The target is a DUF2442 domain-containing protein from bacteria, and the binder is an antibody Fv, a heavy-chain and a light-chain variable domain, each numbered sequentially from its first residue.

Target sequence: MLKVKNVIANDDYTLFVELSDGRSGIFDVKPYLEKGVFTQLQDLSYFKQVKPFFCGIVWPNEQDLSADTLVHGLKQVKAA

Starting design, the first running best: VH: QVQLQQSGPELVKPGASVKISCKASGYDLAEYYTNWVKQRPGQGLEWIGRILPLYGYINYSEKFKGKATLTADKSSSTAYMHLSSLTSVDSAVYFCARPQEDDSGQVYLGYWGQGTSVTVSS VL: DILLTQSPAILSVSPGERVSLSCRASQSVDNALHWYQQRTNGSPRPLIKYATSSVSGIPSRFSGSGSGTDFTLNINSVESEDIADYFCQQDDGVIYTFGAGTKLELK

A model of the two together, with the target as the first chain:
């Protein structure tokens, strides 16, 4: 099962993501910021509270994205 | 061809500091974590930390916070580890290591430097 | 930090024997557990990645098993060139740890 082992929120509303198989890259959250529960992420200090959770990531008020969603939108970085 | 070439042996006095280098060739240093590992004589391996220069991400083992400082210089393709306030327990061989990706995309520490011996003596 | 406990600390064997080296984690690391060989004066050499997958070029007599907290490295028929220290390492998350190692020596 693919999991997120590390996530770091950047000031530009992107996430650096490391996956359990060693793949890593940048995921752009900006397309989500005007959609429903994700509008809270526009607060940068709140956006930076993201953490790995099960097979994805979660913010404190339970906004979440799955590892599969992250992989689909991930722009690869050679961090591994 | 990926290679990690470390600086030579260091003999230093207690209380001093040392800066160990790890020169990367065959790849862009900025794009990969460089890991640092300690090995005392006749003992096992201890992970110190890692640095990803492109974004400035650094992680340290709790044991080495305050002891080790990791930096990198992209222009010289060299990663550095600074060890402060040296005592006899810091006498060890120190390795740098880089992740390697296999054909299936799995990642492991596959590239290792030759090691740098640090001896702290009075 | 996740503690990895390796046993035995020293294992004395004759060529041709089958041996098993144990690594136990203080909490589950799923399959994020890797095995390394280190010969005298050498750098660590990866053997097994993700608990069970052989690294390319590693002799087939080496195999790994386990998941979660209990892991084993097996050497089917020990050869004299296998005399070395063996370490497990976990990378579940951003803080890595190594076990203290098992020294494999000849009787």
């Amino acid at each position: 099962m693919l999991k997120v082992k590390n996530v770091i929120a950047n000031d530009d509303y992107t996430l650096f993501v490391e996956l359990s198989d060693g793949r890593s890259g940048i995921f752009d959250v900006k397309p989500y910021l005007e959609k429903g529960v994700f509008t809270q992420l526009q607060d940068l200090s709140y956006f930076k509270q993201v953490k790995p959770f099960f097979c994805g990531i979660v913010w404190p008020n339970e906004q979440d994205l799955s590892a599969d969603t992250l992989v689909h939108g991930l722009k690869q970085v050679k961090a591994a | 061809q990926v290679q990690l070439q470390q600086s030579g042996p260091e003999l230093v006095k207690p209380g001093a500091s040392v800066k160990i280098s790890c020169k990367a060739s065959g790849y862009d240093l900025a794009e990969y974590y460089t890991n640092w590992v300690k090995q005392r004589p006749g003992q096992g391996l201890e992970w110190i930390g890692r640095i990803l220069p492109l974004y400035g991400y650094i992680n340290y083992s709790e044991k080495f916070k305050g002891k080790a400082t990791l930096t990198a210089d992209k222009s010289s393709s060299t990663a550095y580890m600074h060890l402060s306030s040296l005592t006899s327990v810091d006498s060890a061989v120190y390795f740098c290591a880089r992740p390697q990706e296999d054909d299936s995309g799995q990642v492991y520490l596959g590239y290792w430097g030759q090691g740098t011996s640090v001896t702290v003596s009075s | 930090d996740i503690l990895l406990t390796q046993s035995p600390a020293i294992l004395s064997v004759s060529p041709g024997e089958r041996v098993s080296l144990s690594c136990r984690a203080s909490q589950s690391v799923d399959n994020a557990l890797h095995w390394y060989q280190q010969r005298t004066n050498g750098s660590p050499r990866p053997l097994i990645k993700y608990a069970t997958s052989s690294v390319s070029g590693i002799p087939s007599r080496f195999s790994g098993s386990g998941s979660g907290t209990d892991f084993t490295l097996n050497i089917n028929s020990v050869e004299s060139e296998d005399i070395a220290d063996y370490f497990c390492q976990q990378d579940d998350g951003v803080i890595y740890t190594f076990g203290a190692g098992t020294k494999l020596e000849l009787k």

Every structure and every verdict on binding here is computed by modelling the interface and scoring it; nothing is measured.

The first candidate carries the heavy-chain swap E31T, in CDR-H1. Grafting E31T onto the running best is predicted to leave its grip on the target about unchanged. Glu31 starts with a backbone-to-backbone hydrogen bond to target Ala79; Thr31 loses it and only grazes Lys78 and Ala79. That bond seems to matter little here, since losing it costs almost nothing. The running best stays as it is.

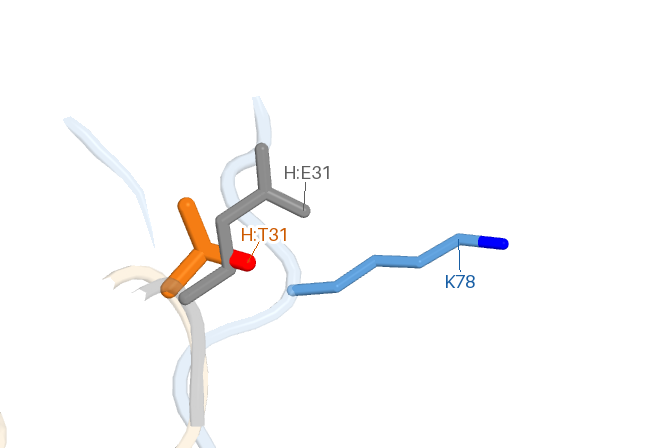
Heavy-chain E31T beside target Lys78, with the old side chain in gray, the new one in orange and the target residue in blue. Only one of the repeated predictions is pictured each time, with dashes for its possible hydrogen bonds; some don't hold up in repeat predictions, and the text doesn't count them.

The next swap is heavy-chain Y55T, in CDR-H2. The predicted effect of Y55T on binding is strongly detrimental. Tyr55 lies against target Phe16, Ile26 and Val77, a greasy patch. With Thr55 the model finds no placement it can trust. Threonine is small and has no ring, so it probably cannot cover that patch. The swap is dropped.

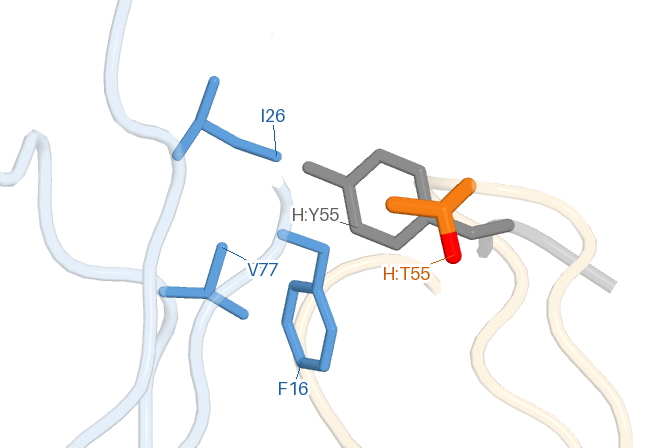
Heavy-chain Y55T beside target Phe16, Ile26 and Val77.

The same position takes another residue in heavy-chain Y55F. As far as predicted binding goes, Y55F is neutral. Phe55 still rests against target Phe16 and Ile26, though the contact with Val77 goes. Phenylalanine is tyrosine without the hydroxyl, so the ring appears to do the work and the hydroxyl looks dispensable. The running best keeps Tyr55.

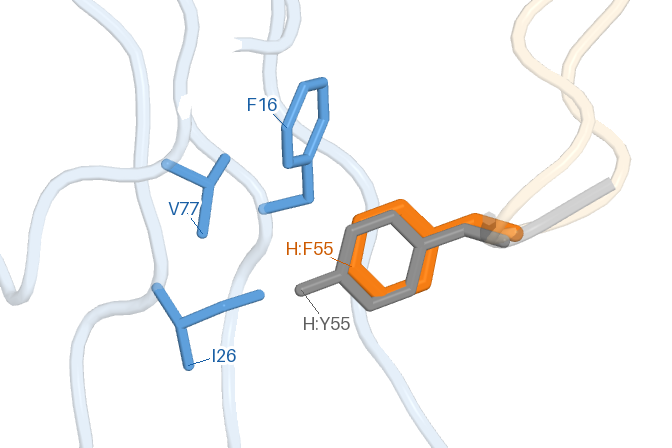
Heavy-chain Y55F beside target Phe16, Ile26 and Val77.

Back in CDR-H1, the candidate is heavy-chain Y32H. Y32H is expected to leave binding about as it is. Tyr32 sits against target Lys78, while His32 sits against Ala80 instead. Nearby, heavy-chain Leu52 loses its contact with Ala79, and heavy-chain Val107 trades Ala80 for Ala79. One ring replaces another and the small contacts reshuffle, which may be why the balance holds. The swap is not carried forward.

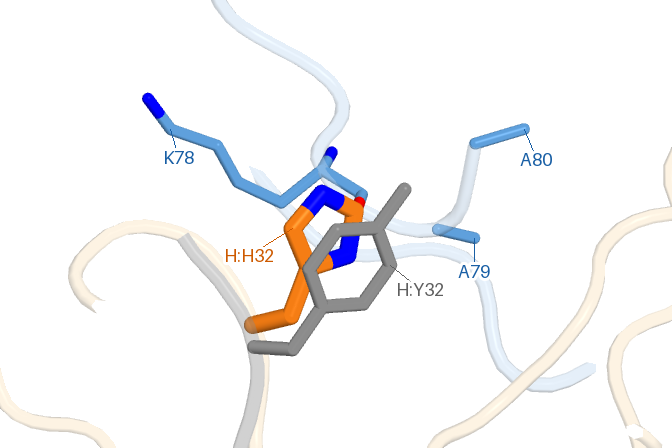
Heavy-chain Y32H beside target Lys78, Ala79 and Ala80.

Three heavy-chain swaps arrive together in Y32D + Y33L + L54E, two in CDR-H1 and one in CDR-H2. Introduced into the running best, they are predicted to produce a large loss in binding to the target. Before the change, Tyr32 touches target Lys78, Tyr33 hydrogen-bonds to Glu18 and lies against Glu18 and Ala79, and Leu54 only grazes Val77. Tyr33 also shares a backbone-to-backbone hydrogen bond with Ala79. Afterwards none of the three has a reliable modelled position. Leucine cannot make tyrosine's side-chain hydrogen bond, which may contribute, but the blame cannot be divided among the three. The running best is unchanged.

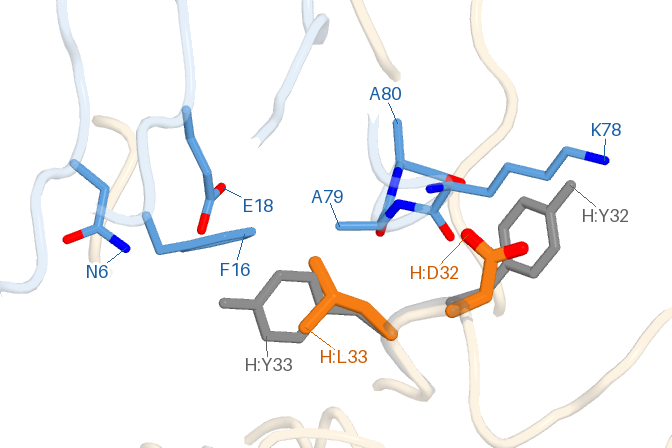
Heavy-chain Y32D and Y33L, laid onto the earlier design's pose, beside target Asn6, Phe16, Glu18, Lys78, Ala79 and Ala80.

Heavy-chain Y57G, in CDR-H2, takes away a whole side chain. Grafting Y57G onto the running best is predicted to improve its grip on the target. Tyr57 touches target Ile8 and Phe16 and hydrogen-bonds to Asn10; Gly57 merely brushes Ile8. In exchange, heavy-chain Tyr55 reaches Ile8, Tyr33 gains a hydrogen bond to Asn6, and Tyr32 meets Ala79. The likely reason is that removing a bulky ring gives its neighbours room. Y57G is carried forward, and every later candidate contains it.

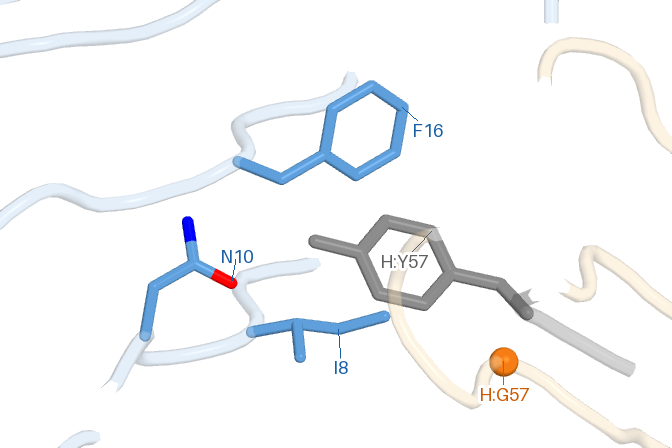
Heavy-chain Y57G beside target Ile8, Asn10 and Phe16.

Position 55 returns with heavy-chain Y55K. The predicted effect of Y55K on binding is strongly detrimental. Tyr55 now covers target Ile8, Phe16 and Ile26. Lys55 keeps Ile26 but loses the other two, touching Lys75 and Val77 and hydrogen-bonding to the backbone of Gln76, and the whole modelled pose differs. A charged, ringless chain is probably a poor cover for greasy residues. The running best keeps Tyr55.

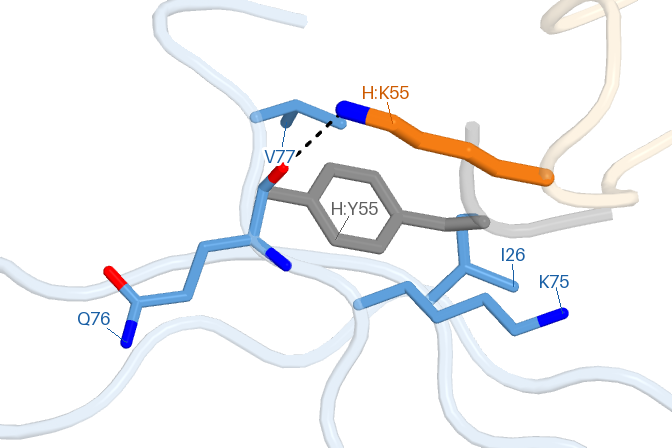
Heavy-chain Y55K, with the old binder laid onto the new pose, beside target Ile26, Lys75, Gln76 and Val77.

Heavy-chain G105D falls in CDR-H3. As far as predicted binding goes, G105D is strongly detrimental. Gly105 only skims target Gly22 and Arg23, and Asp105 gets no dependable placement. An acid might be expected to suit Arg23, but target Asp21 is close by, and repulsion between like charges is one possible reason for the loss. The swap is discarded.

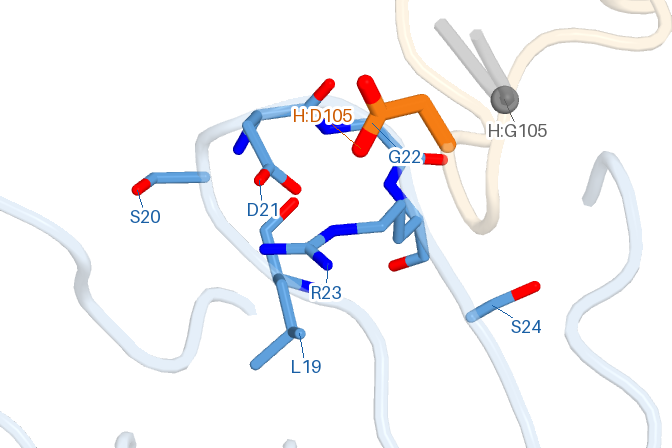
Heavy-chain G105D, laid onto the earlier design's pose, beside target residues Leu19 to Ser24.

The same glycine becomes histidine in heavy-chain G105H. G105H is expected to improve binding. His105 lies against target Arg23, where Gly105 offered almost nothing, and light-chain Asp92 gains a salt bridge with target Lys3. The added side chain probably helps by giving this loop some surface to press on the target. G105H joins Y57G in the running best.

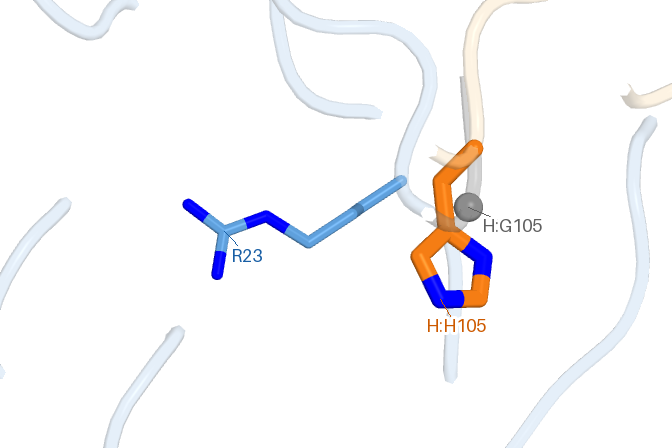
Heavy-chain G105H beside target Arg23.

Position 55 comes up again as heavy-chain Y55M. Introduced into the running best, Y55M is predicted to produce a large loss in binding to the target. Tyr55 is resting against target Ile8, Phe16 and Ile26, and Met55 has no pose the model supports. Methionine is greasy and fairly long, so greasiness alone seems not to be enough; what it lacks is the aromatic ring. The running best is kept.

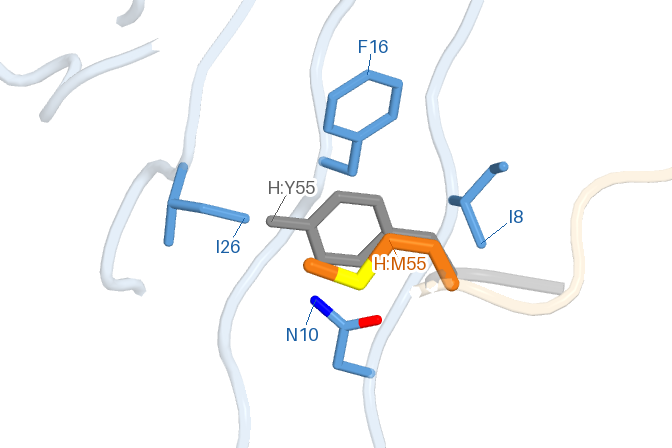
Heavy-chain Y55M, laid onto the earlier design's pose, beside target Ile8, Asn10, Phe16 and Ile26.

Close by in CDR-H2 is heavy-chain L52I. Grafting L52I onto the running best is predicted to loosen its grip on the target greatly. Leu52 sits against target Phe16, and Ile52 has no credible modelled position. The two side chains are equally greasy and the same size, differing only in where they branch, so the contacts do not explain so large a drop. Leu52 stays.

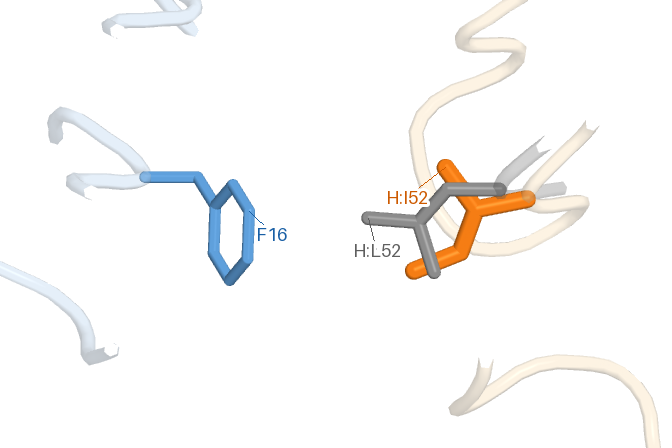
Heavy-chain L52I, laid onto the earlier design's pose, beside target Phe16.

Three neighbouring CDR-H3 swaps come together in heavy-chain S104G + H105K + Q106A. Their combined predicted effect on binding is favorable. Lys105 touches target Asp21, Gly22 and Arg23, where His105 met only Arg23. Ala106 lies against Ala79 and forms a backbone-to-backbone hydrogen bond with Gly22; Gln106 only grazed Asp21. Gly104 brushes Arg23 and Ala79, where Ser104 had no steady contact. Light-chain Tyr50 also gains a hydrogen bond to the backbone of Asp21, while heavy-chain Tyr33, Glu101 and Val107 each give up a contact. Lysine's positive charge plausibly suits Asp21, but this candidate alone cannot say which swap matters. All three are carried forward.

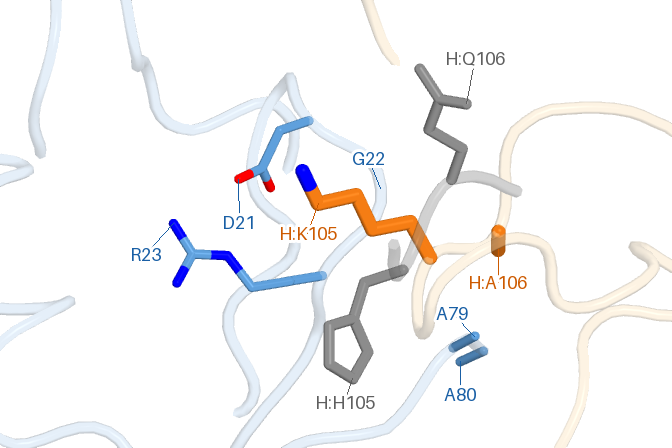
Heavy-chain H105K and Q106A beside target Asp21, Gly22, Arg23, Ala79 and Ala80.

Heavy-chain K105N changes the lysine alone. As far as predicted binding goes, K105N is detrimental. Asn105 hydrogen-bonds to the backbone of target Asp21 and rests on Gly22, but no longer reaches Arg23. Heavy-chain Tyr33 and Ala106 both pick up Ala80, without making up the difference. Asparagine is shorter and uncharged, which probably explains the loss. Lys105 remains.

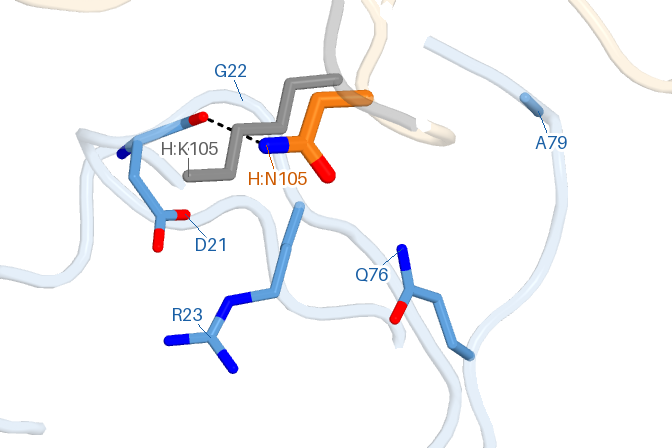
Heavy-chain K105N beside target Asp21, Gly22, Arg23, Gln76 and Ala79.

On the other chain, the candidate is light-chain D91W, in CDR-L3. D91W is expected to weaken binding greatly. Asp91 forms a salt bridge with target Lys5, and its backbone hydrogen-bonds to the same residue. Trp91 loses both and lies against Gly22. The pose shifts, and light-chain Asp30 loses its salt bridge with Lys3 while light-chain Tyr50 lets go of Asp21. Tryptophan carries no negative charge to pair with Lys5, a likely part of the cost. Asp91 is retained.

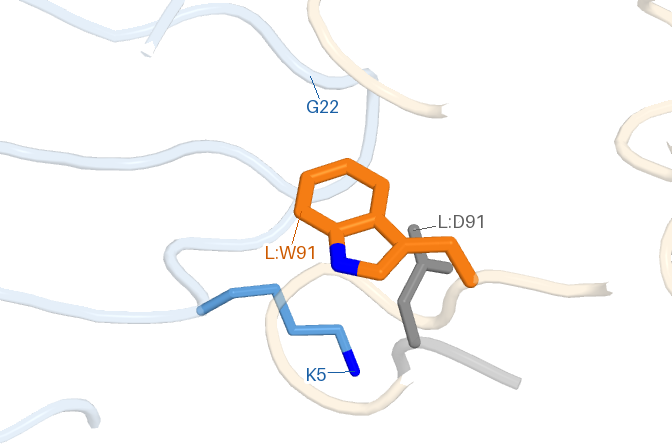
Light-chain D91W beside target Lys5 and Gly22.

Heavy-chain K105G strips the side chain from position 105. Introduced into the running best, K105G is predicted to produce a loss in binding to the target. Gly105 just skims Gly22 and Arg23. Heavy-chain Tyr33 and Glu101 and light-chain Tyr50 all gain contacts, yet the design still falls behind. With Gly104 and Ala106 unchanged, this points to the lysine side chain itself as useful. Lys105 stays.

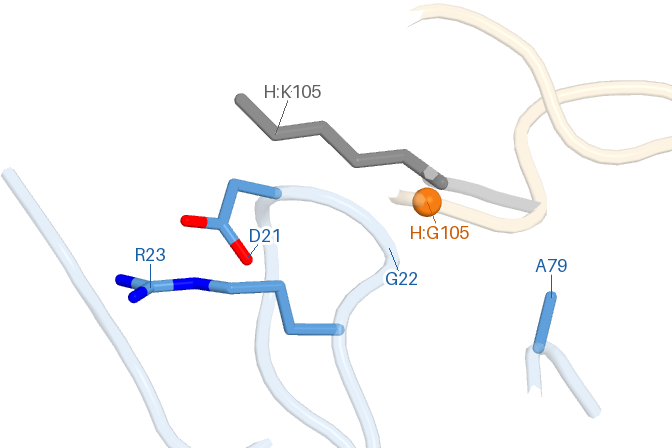
Heavy-chain K105G beside target Asp21, Gly22, Arg23 and Ala79.

The last candidate is heavy-chain R50L, in CDR-H2. Grafting R50L onto the running best is predicted to loosen its grip on the target greatly. Arg50 holds a salt bridge with target Glu18, while Leu50 finds no convincing pose. Leucine has no charge to offer Glu18, which probably accounts for much of the loss. Arg50 is kept.

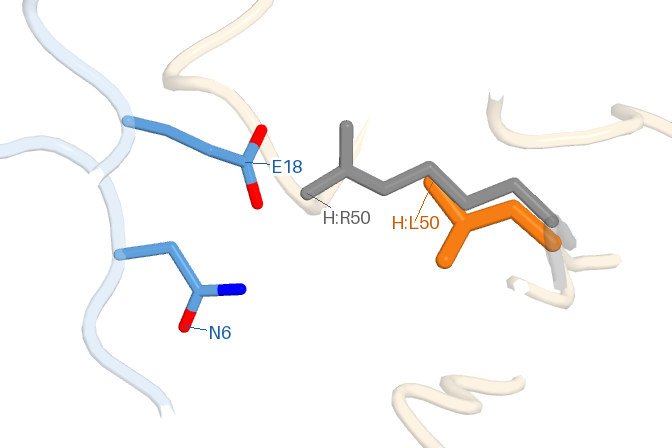
Heavy-chain R50L, laid onto the earlier design's pose, beside target Asn6 and Glu18.

The overall best is therefore the running best that holds heavy-chain Y57G + S104G + G105K + Q106A, predicted to bind far better than the starting design.

Final design: VH: QVQLQQSGPELVKPGASVKISCKASGYDLAEYYTNWVKQRPGQGLEWIGRILPLYGGINYSEKFKGKATLTADKSSSTAYMHLSSLTSVDSAVYFCARPQEDDGKAVYLGYWGQGTSVTVSS VL: DILLTQSPAILSVSPGERVSLSCRASQSVDNALHWYQQRTNGSPRPLIKYATSSVSGIPSRFSGSGSGTDFTLNINSVESEDIADYFCQQDDGVIYTFGAGTKLELK

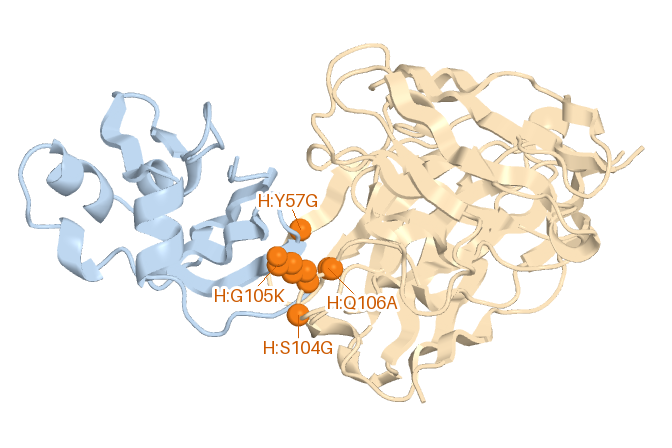
The whole final complex, with the target in pale blue, the binder in pale orange and the side chains that differ from the start as orange spheres.

The predictions favor a binder that meets this target with a greasy centre ringed by charge pairs. Heavy-chain position 55 needs an aromatic ring against Ile8, Phe16 and Ile26: tyrosine and phenylalanine rank about level, while threonine, lysine and methionine all fail badly. Position 52 favors leucine over isoleucine, for reasons the contacts leave open. Position 57 does better with glycine than with tyrosine.

Charge should answer charge. Heavy-chain Arg50 faces Glu18, and light-chain Asp91 faces Lys5; the one replacement modelled at each, both without the needed charge, is costly. Light-chain Asp30 and Asp92 pair with Lys3 in the final model, though neither is swapped. At heavy-chain position 105, beside Asp21, Gly22 and Arg23, lysine is favored over asparagine and glycine, histidine improves on the original glycine, and aspartate is best avoided. The separate worth of S104G and Q106A remains unknown.

Heavy-chain positions 31 and 32 tolerate E31T and Y32H in the starting design, though neither is rechecked in the final one, where Glu31 forms a salt bridge with Lys78. Tyr33, which hydrogen-bonds to Asn6 and Glu18, looks worth keeping, but it changes only alongside two other swaps, so its own share is unproven.